Researcher: The target is a DUF2383 domain-containing protein from Candidatus Melainabacteria bacterium.

Target sequence: MNSEAVEDLNALLKGELSAVETYHQALPKVESKEIASVLSDCLASHELRVNKLRDAIEQYGGTPESDSGIWGSWAKVLSGGATAFGDDATVAALEQEEDAHSSDYEWRLVKMHGEHRDLVKNELMPEQQRYRSMLSNLLNAETNGKWPPTPVKDKEI

Starting minibinder: MSEEALRIAERNERMLENMPEFIVDAIERAEGLPNADEFTAALIEAYRAPVEQHEEFLRYVLR

The two are predicted to dock like this:
Amino acid sequence: MNSEAVEDLNALLKGELSAVETYHQALPKVESKEIASVLSDCLASHELRVNKLRDAIEQYGGTPESDSGIWGSWAKVLSGGATAFGDDATVAALEQEEDAHSSDYEWRLVKMHGEHRDLVKNELMPEQQRYRSMLSNLLNAETNGKWPPTPVKDKEI
Amino acid sequence: MSEEALRIAERNERMLENMPEFIVDAIERAEGLPNADEFTAALIEAYRAPVEQHEEFLRYVLR
């Protein structure tokens, strides 16, 4: 068993499990079809990455983690707050989690050594960067480039 | 510390510097809602992971 590889990949897996859980909390509550489509694409990418991480961990002789660990509070953010604020708050909370996950990937890659680094660098991190950017662009479109967005007020006289 | 590690550290620090602004804005939007306290607690707890991991990174690169 390559315990260093298993530890590195499981740390990333916990973050990916959190993302999957968080998107599952968000998607039933999103009203915009355009936003739901983007979030579905993000979820699919995270699910693919979970599977890749599990497979790699088993190949290195380890046992994949089954829970999100310290990352799991992000699902509570979505269940507790984003429903009350509408689609833009949901996207904003997801963008914050994605930004944190991107940072997690970057710093772990710096310290990572060995062949499992190639999986992370070439297959996982590009997906994280792509979908984090996609979500950030969606948030900018929803907020005119600023969070929190200006509330839509009653314009009827 | 390598140039790559320095750039990553600076990016992480900018992200963490922006967290208080996001937290404050989100709490203000939640004010008066029945779940405001639970949302606030969850939001603060959610940022423990990136903070702890940045601290671990700094210990690694500054050793």

Modeller: All structures and binding outcomes here are computed predictions, not laboratory measurements.

Researcher: If you tried Arg29Lys + Ala49Gly + Phe57Leu in the binder, what would you anticipate?

Modeller: A decline in predicted binding. In the starting design, Arg29 lies against the target's Phe85, Pro148 and Pro149, Ala49 against its Ile70 and Trp71, and Phe57 against its Trp107 and Val110. The variant cannot be placed reliably. Each side chain shrinks, which may thin the packing, and glycine can loosen a helix. The starting design remains the baseline.

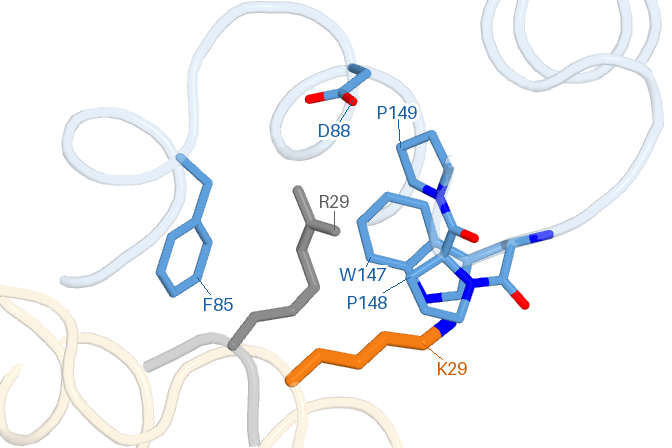
Arg29Lys overlaid on the earlier pose near target Phe85, Pro148 and Pro149, with the old side chain gray, the new one orange and target residues blue. These views use one predicted model apiece and draw its polar contacts as dashes; the text follows the consensus of the predictions, so the two can differ.

Researcher: Is it true that Glu45Leu + Gln53Asp would leave binding unaffected?

Modeller: No, predicted binding drops, so neither is kept. Glu45 rests on the target's Ser73 and Gln53 on its Trp107, while the variant's position is uncertain. A short, charged aspartate may cover that ring poorly and repel the target's nearby Asp104.

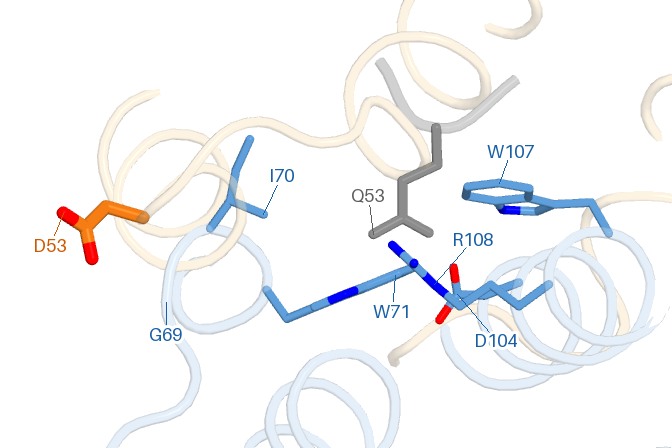
Gln53Asp overlaid on the earlier pose near target Trp71, Asp104 and Trp107.

Researcher: Rate Asn12Gln + Gln53Met.

Modeller: Beneficial, the predictions say, and this becomes the baseline. Gln12 preserves the hydrogen bond to the target's Ser103. Met53 keeps the contact with target Trp107 and also reaches Trp71, Ser103 and Asp104, while binder Glu56 switches its salt bridge from Lys111 to Arg108. Flexible, nonpolar methionine plausibly suits the space between the tryptophans, though either mutation could contribute.

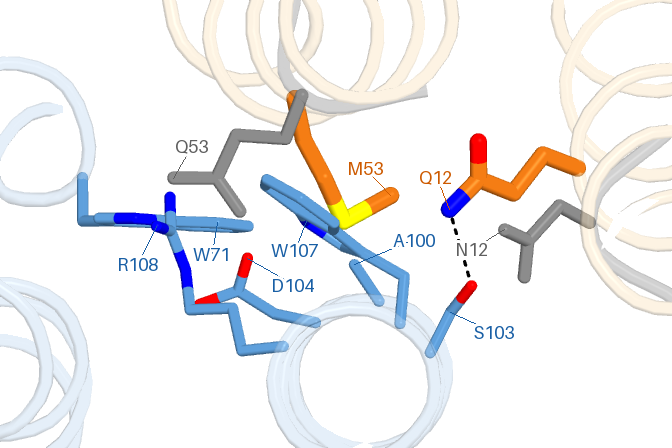
Gln53Met and Asn12Gln with target Trp71, Ser103, Asp104 and Trp107.

Researcher: What would you expect from Met15Gln + Met19Leu?

Modeller: A large predicted decline, with no dependable binding arrangement, so the baseline stands. Met15 sits on the target's Ala100, and Met19 has no consistent partner. A polar amide may be a poor match for alanine's methyl group, but leucine's effect can't be separated out.

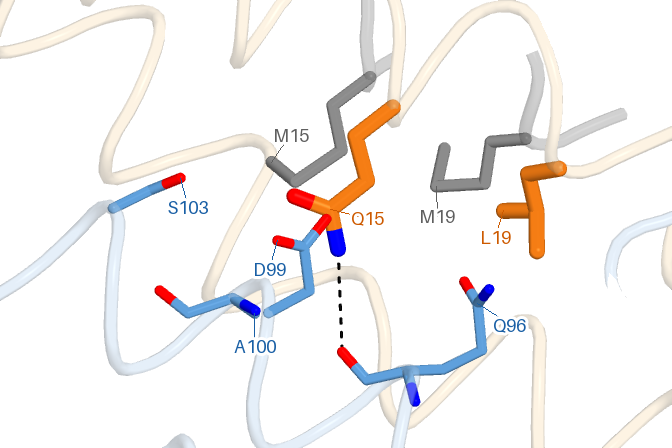
Met15Gln and Met19Leu, with target Gln96, Asp99, Ala100 and Ser103.

Researcher: Would Asn18Arg + Ala36Arg + Pro50Val leave binding unchanged?

Modeller: No, predicted binding rises sharply, and all three carry forward. Position 18 goes from no steady contact to grazing the target's Trp147 and Pro148, position 36 stays unengaged, and Val50 brushes its Trp71 and Ala100 as proline did. Elsewhere, binder Met19 gains target Trp74, and Phe22 gains Ala93. These modest shifts hardly explain the gain. Removing proline might steady the second helix.

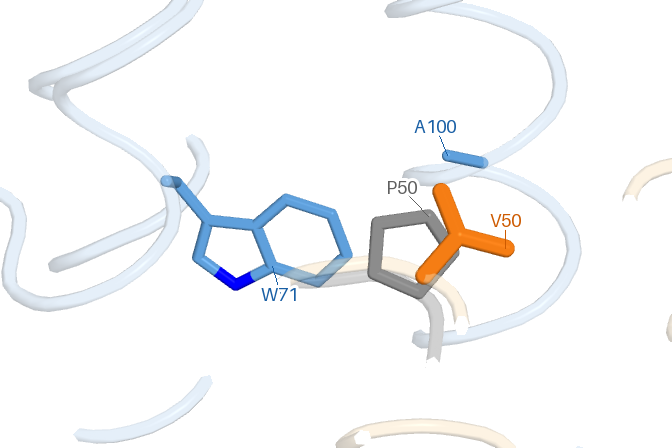
Pro50Val beside target Trp71 and Ala100.

Researcher: How do you rate Met15Tyr?

Modeller: Most likely harmful to modelled binding, so methionine stays. Tyrosine keeps the packing on the target's Asp99 and Ala100 and adds hydrogen bonding to its Gln96. However, the binder's Arg11 loses its salt bridge to Asp99 and its contact with Ser102. The rigid ring may disturb that neighbour at a cost the new bonds don't repay.

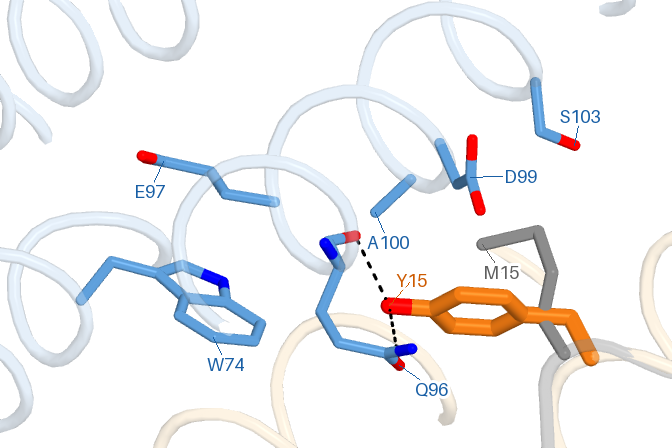
Met15Tyr among target Gln96, Asp99, Ala100 and Ser103.

Researcher: If you made Phe39Asn + Ala42Val + Met53Val, what would happen?

Modeller: Predicted binding falls steeply, no clear pose emerges, and the variant is discarded. Phe39 covers the target's Val77, Gly80, Gly81 and Phe85, Ala42 meets its Lys76 and Val77, and Met53 spans its Trp71 and Trp107. Asparagine probably leaves the first patch bare, while valine may be too wide at 42 and too short at 53.

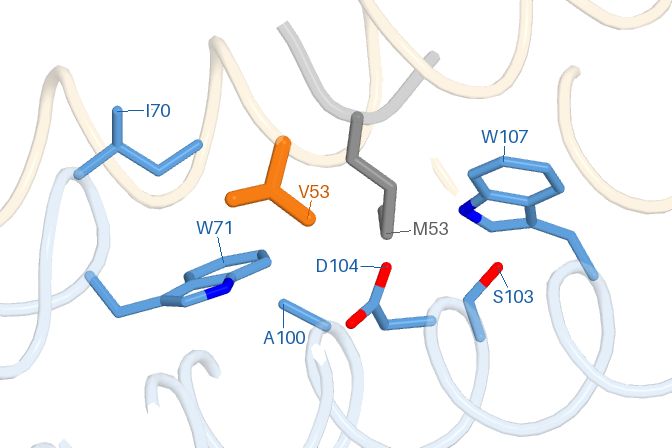
Met53Val overlaid on the earlier pose near target Trp71, Asp104 and Trp107.

Researcher: Is binding indifferent to Leu33Phe + Glu45Arg + Phe57Ile?

Modeller: No, it drops heavily in the prediction, and the baseline holds. Phe33 packs against the target's Ala84 and Phe85, where leucine only skims Ala84. Arg45 grazes target Ser73, as glutamate did, and now like-charged Lys76. Ile57 retains Trp107. On the first helix, binder Arg7 loses its salt bridge to Glu106 and Gln12 its hydrogen bond to Ser103. Those losses may outweigh the extra packing.

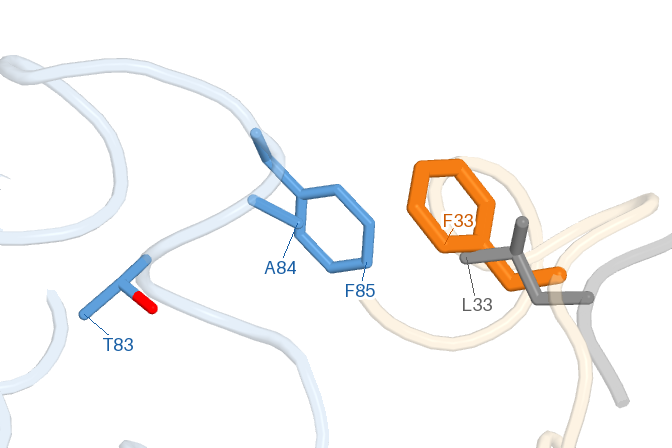
Leu33Phe beside target Thr83, Ala84 and Phe85.

Researcher: Rate Ala26Pro.

Modeller: Very harmful, as predicted, so alanine stays. Position 26 leaves the target's Phe85 for its Trp147. The binder also loses the contacts of Met19 with Trp74, Phe22 with Ala93 and Phe39 with Val77. Proline lacks the backbone hydrogen a helix needs, so it probably distorts the first helix and unsettles the wider interface.

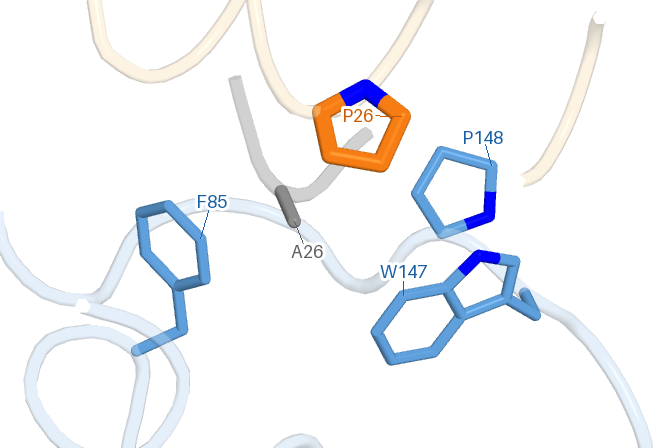
Ala26Pro with target Phe85, Trp147 and Pro148.

Researcher: What do you anticipate for Phe39Met + Leu43Glu + Ala46Tyr?

Modeller: A severe decline in computed binding, without a trustworthy pose, so none is kept. Phe39 and Leu43 share the target's Val77, while Ala46 lies against its Trp74 and makes a backbone hydrogen bond to Ser73. The variant removes a ring, puts charge on a nonpolar patch and adds bulk where the helices approach closely. Any of these could be responsible.

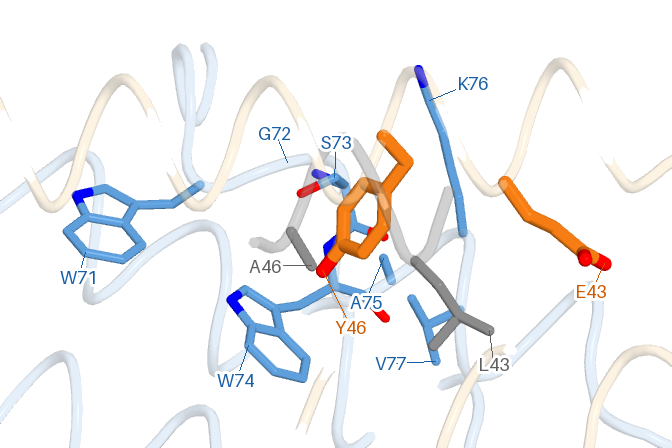
Ala46Tyr and Leu43Glu overlaid on the earlier pose near target Ser73, Trp74 and Val77.

Researcher: Is it true that Asp25Tyr + Phe39Tyr + Phe57Tyr would make no difference?

Modeller: No, predicted binding is much weaker and the placement uncertain, so the baseline stays. Asp25 touches the target's Pro149, Phe39 the patch around its Gly80 and Gly81, and Phe57 its Trp107. A tyrosine hydroxyl may be buried without a partner, or the ring at 25 may crowd the target's loop.

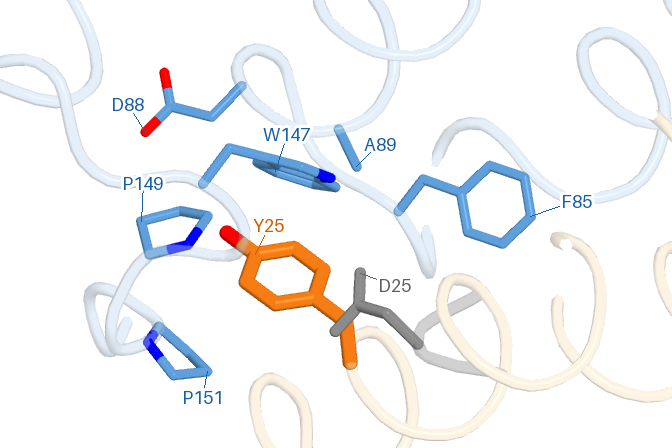
Asp25Tyr near target Asp88, Trp147 and Pro149.

Researcher: How would you rate Gln12Asn + Arg36Ala?

Modeller: Harmful, according to the prediction, so both reversions are dropped. Asn12 still hydrogen-bonds to the target's Ser103, neither residue at 36 has a steady partner, and binder Phe22 even gains target Pro148. The contacts don't explain this decline.

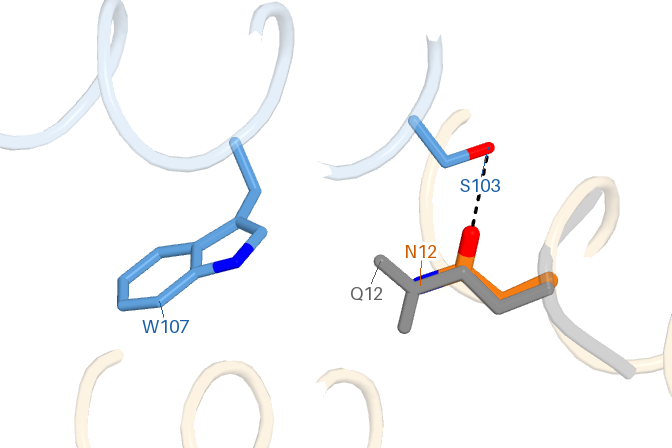
Gln12Asn beside target Ser103 and Trp107.

Researcher: If you tried Glu21Phe + Arg29Tyr + Glu52Tyr, what would you expect?

Modeller: A large fall in predicted binding, with no convincing complex, leaving the baseline unchanged. Glu21 rests on the target's Pro148, Glu52 on its Ile70, and Arg29 now forms a salt bridge with its Asp88. Tyrosine cannot supply that positive charge, and the rings may not fit these edges of the interface.

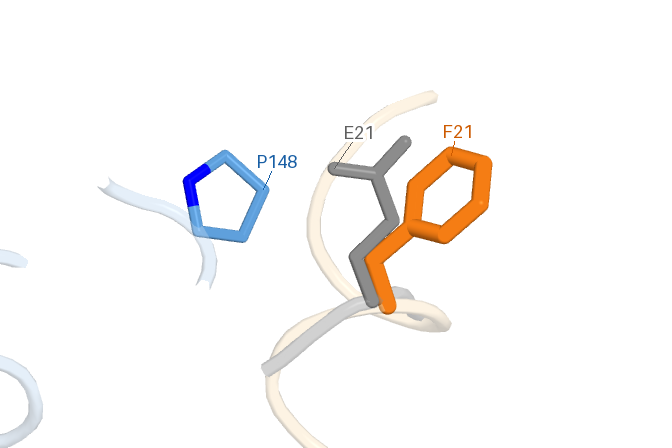
Glu21Phe overlaid on the earlier pose beside target Pro148.

Researcher: Would Glu28Tyr + Ala49Ile leave binding as it is?

Modeller: No, modelled binding drops sharply and the pose becomes unreliable, so both are rejected. Glu28 has no regular partner, whereas Ala49 nestles against the target's Ile70 and Trp71. Isoleucine may overfill that spot. The Ala49Gly variant also declines, which fits a preference for alanine, though neither mutation appears alone.

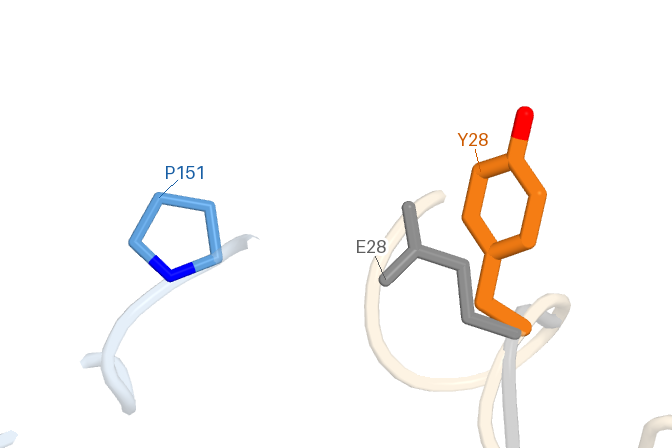
Glu28Tyr overlaid on the earlier pose near target Pro151.

Researcher: Rate Glu52Ser.

Modeller: Most likely beneficial to predicted binding, and it becomes the baseline. Glutamate packs against the target's Ile70, which serine only brushes. Meanwhile, binder Glu45 gains a salt bridge to target Lys76, and Phe22 gains contact with Phe85. A small, uncharged residue beside nonpolar Ile70 may let the binder settle more closely.

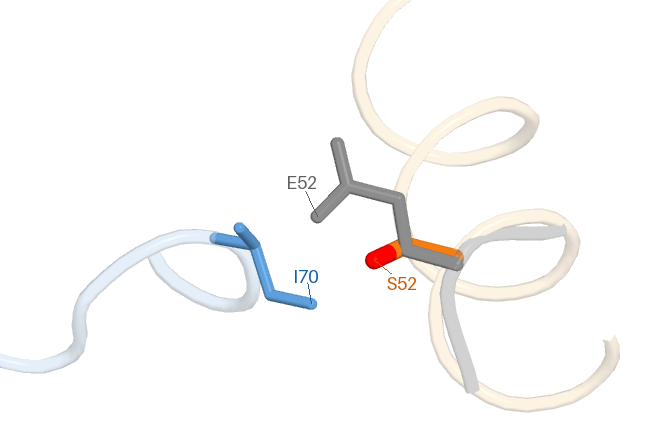
Glu52Ser beside target Ile70.

Researcher: What would you anticipate from Gln12Leu + Phe22Leu + Ala42Trp?

Modeller: A steep predicted decline, with no well-defined pose, so the baseline is retained. Leu12 cannot reproduce glutamine's hydrogen bond to the target's Ser103. Phe22 lies among target Phe85, Ala92, Ala93, Gln96 and Trp147, a pocket leucine may underfill. Tryptophan could collide with the target's Lys76 and Val77, where Ala42 fits.

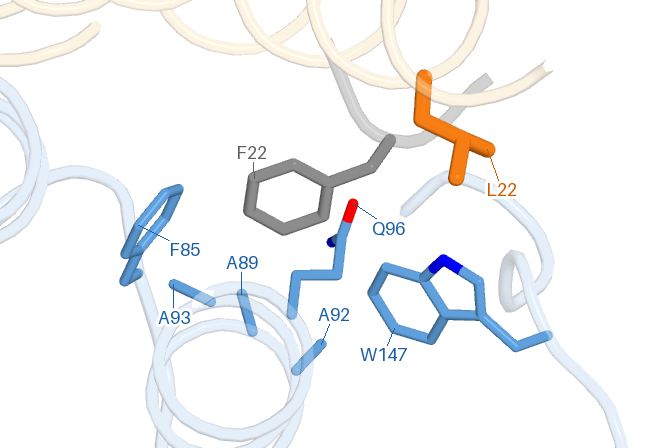
Phe22Leu overlaid on the earlier pose among target Phe85, Ala92, Ala93, Gln96 and Trp147.

Researcher: Which design comes out best?

Modeller: The one carrying Asn12Gln + Asn18Arg + Ala36Arg + Pro50Val + Glu52Ser + Gln53Met. It is predicted to bind far better than the start, with a confidently modelled interface.

Its sequence: MSEEALRIAERQERMLERMPEFIVDAIERAEGLPNRDEFTAALIEAYRAVVSMHEEFLRYVLR

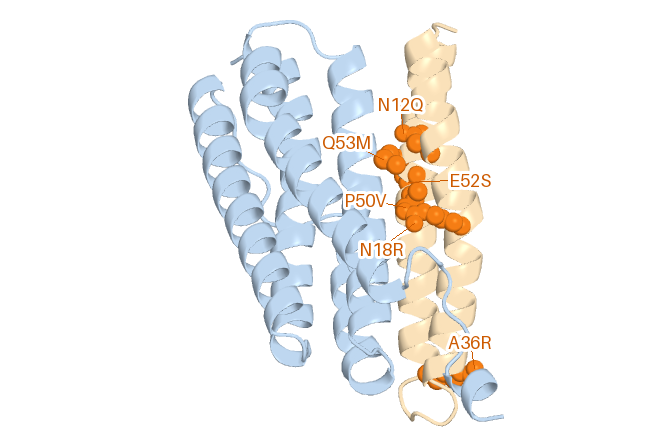
The whole final complex, with the target pale blue, the binder pale orange and side chains that differ from the start as orange spheres.

Researcher: What does this target want from a binder?

Modeller: The predictions favor nonpolar side chains sized to each patch. Binder Phe22 fills the pocket by target Trp147, Phe39 and Leu43 cover Val77, Met15 lies on Ala100, and Met53 spans Trp71 and Trp107, with Phe57 and Tyr60 also on Trp107. They favor alanine at binder positions 26, 42, 46 and 49, close against the target, and serine at 52.

Around that core they favor complementary polar groups. Binder Arg7, Arg11, Arg18 and Arg29 pair with the target's acidic Glu106, Asp99, Glu95 and Asp88 as a group. Binder Glu45 and Glu56 pair with Lys76 and Arg108, and Gln12 hydrogen-bonds to Ser103.

They disfavor proline at 26 and tyrosine at 15, each seen alone. Less certainly, since those mutations come in groups, they disfavor enlarging the close-packed alanines, replacing the interface phenylalanines and putting charge on nonpolar patches.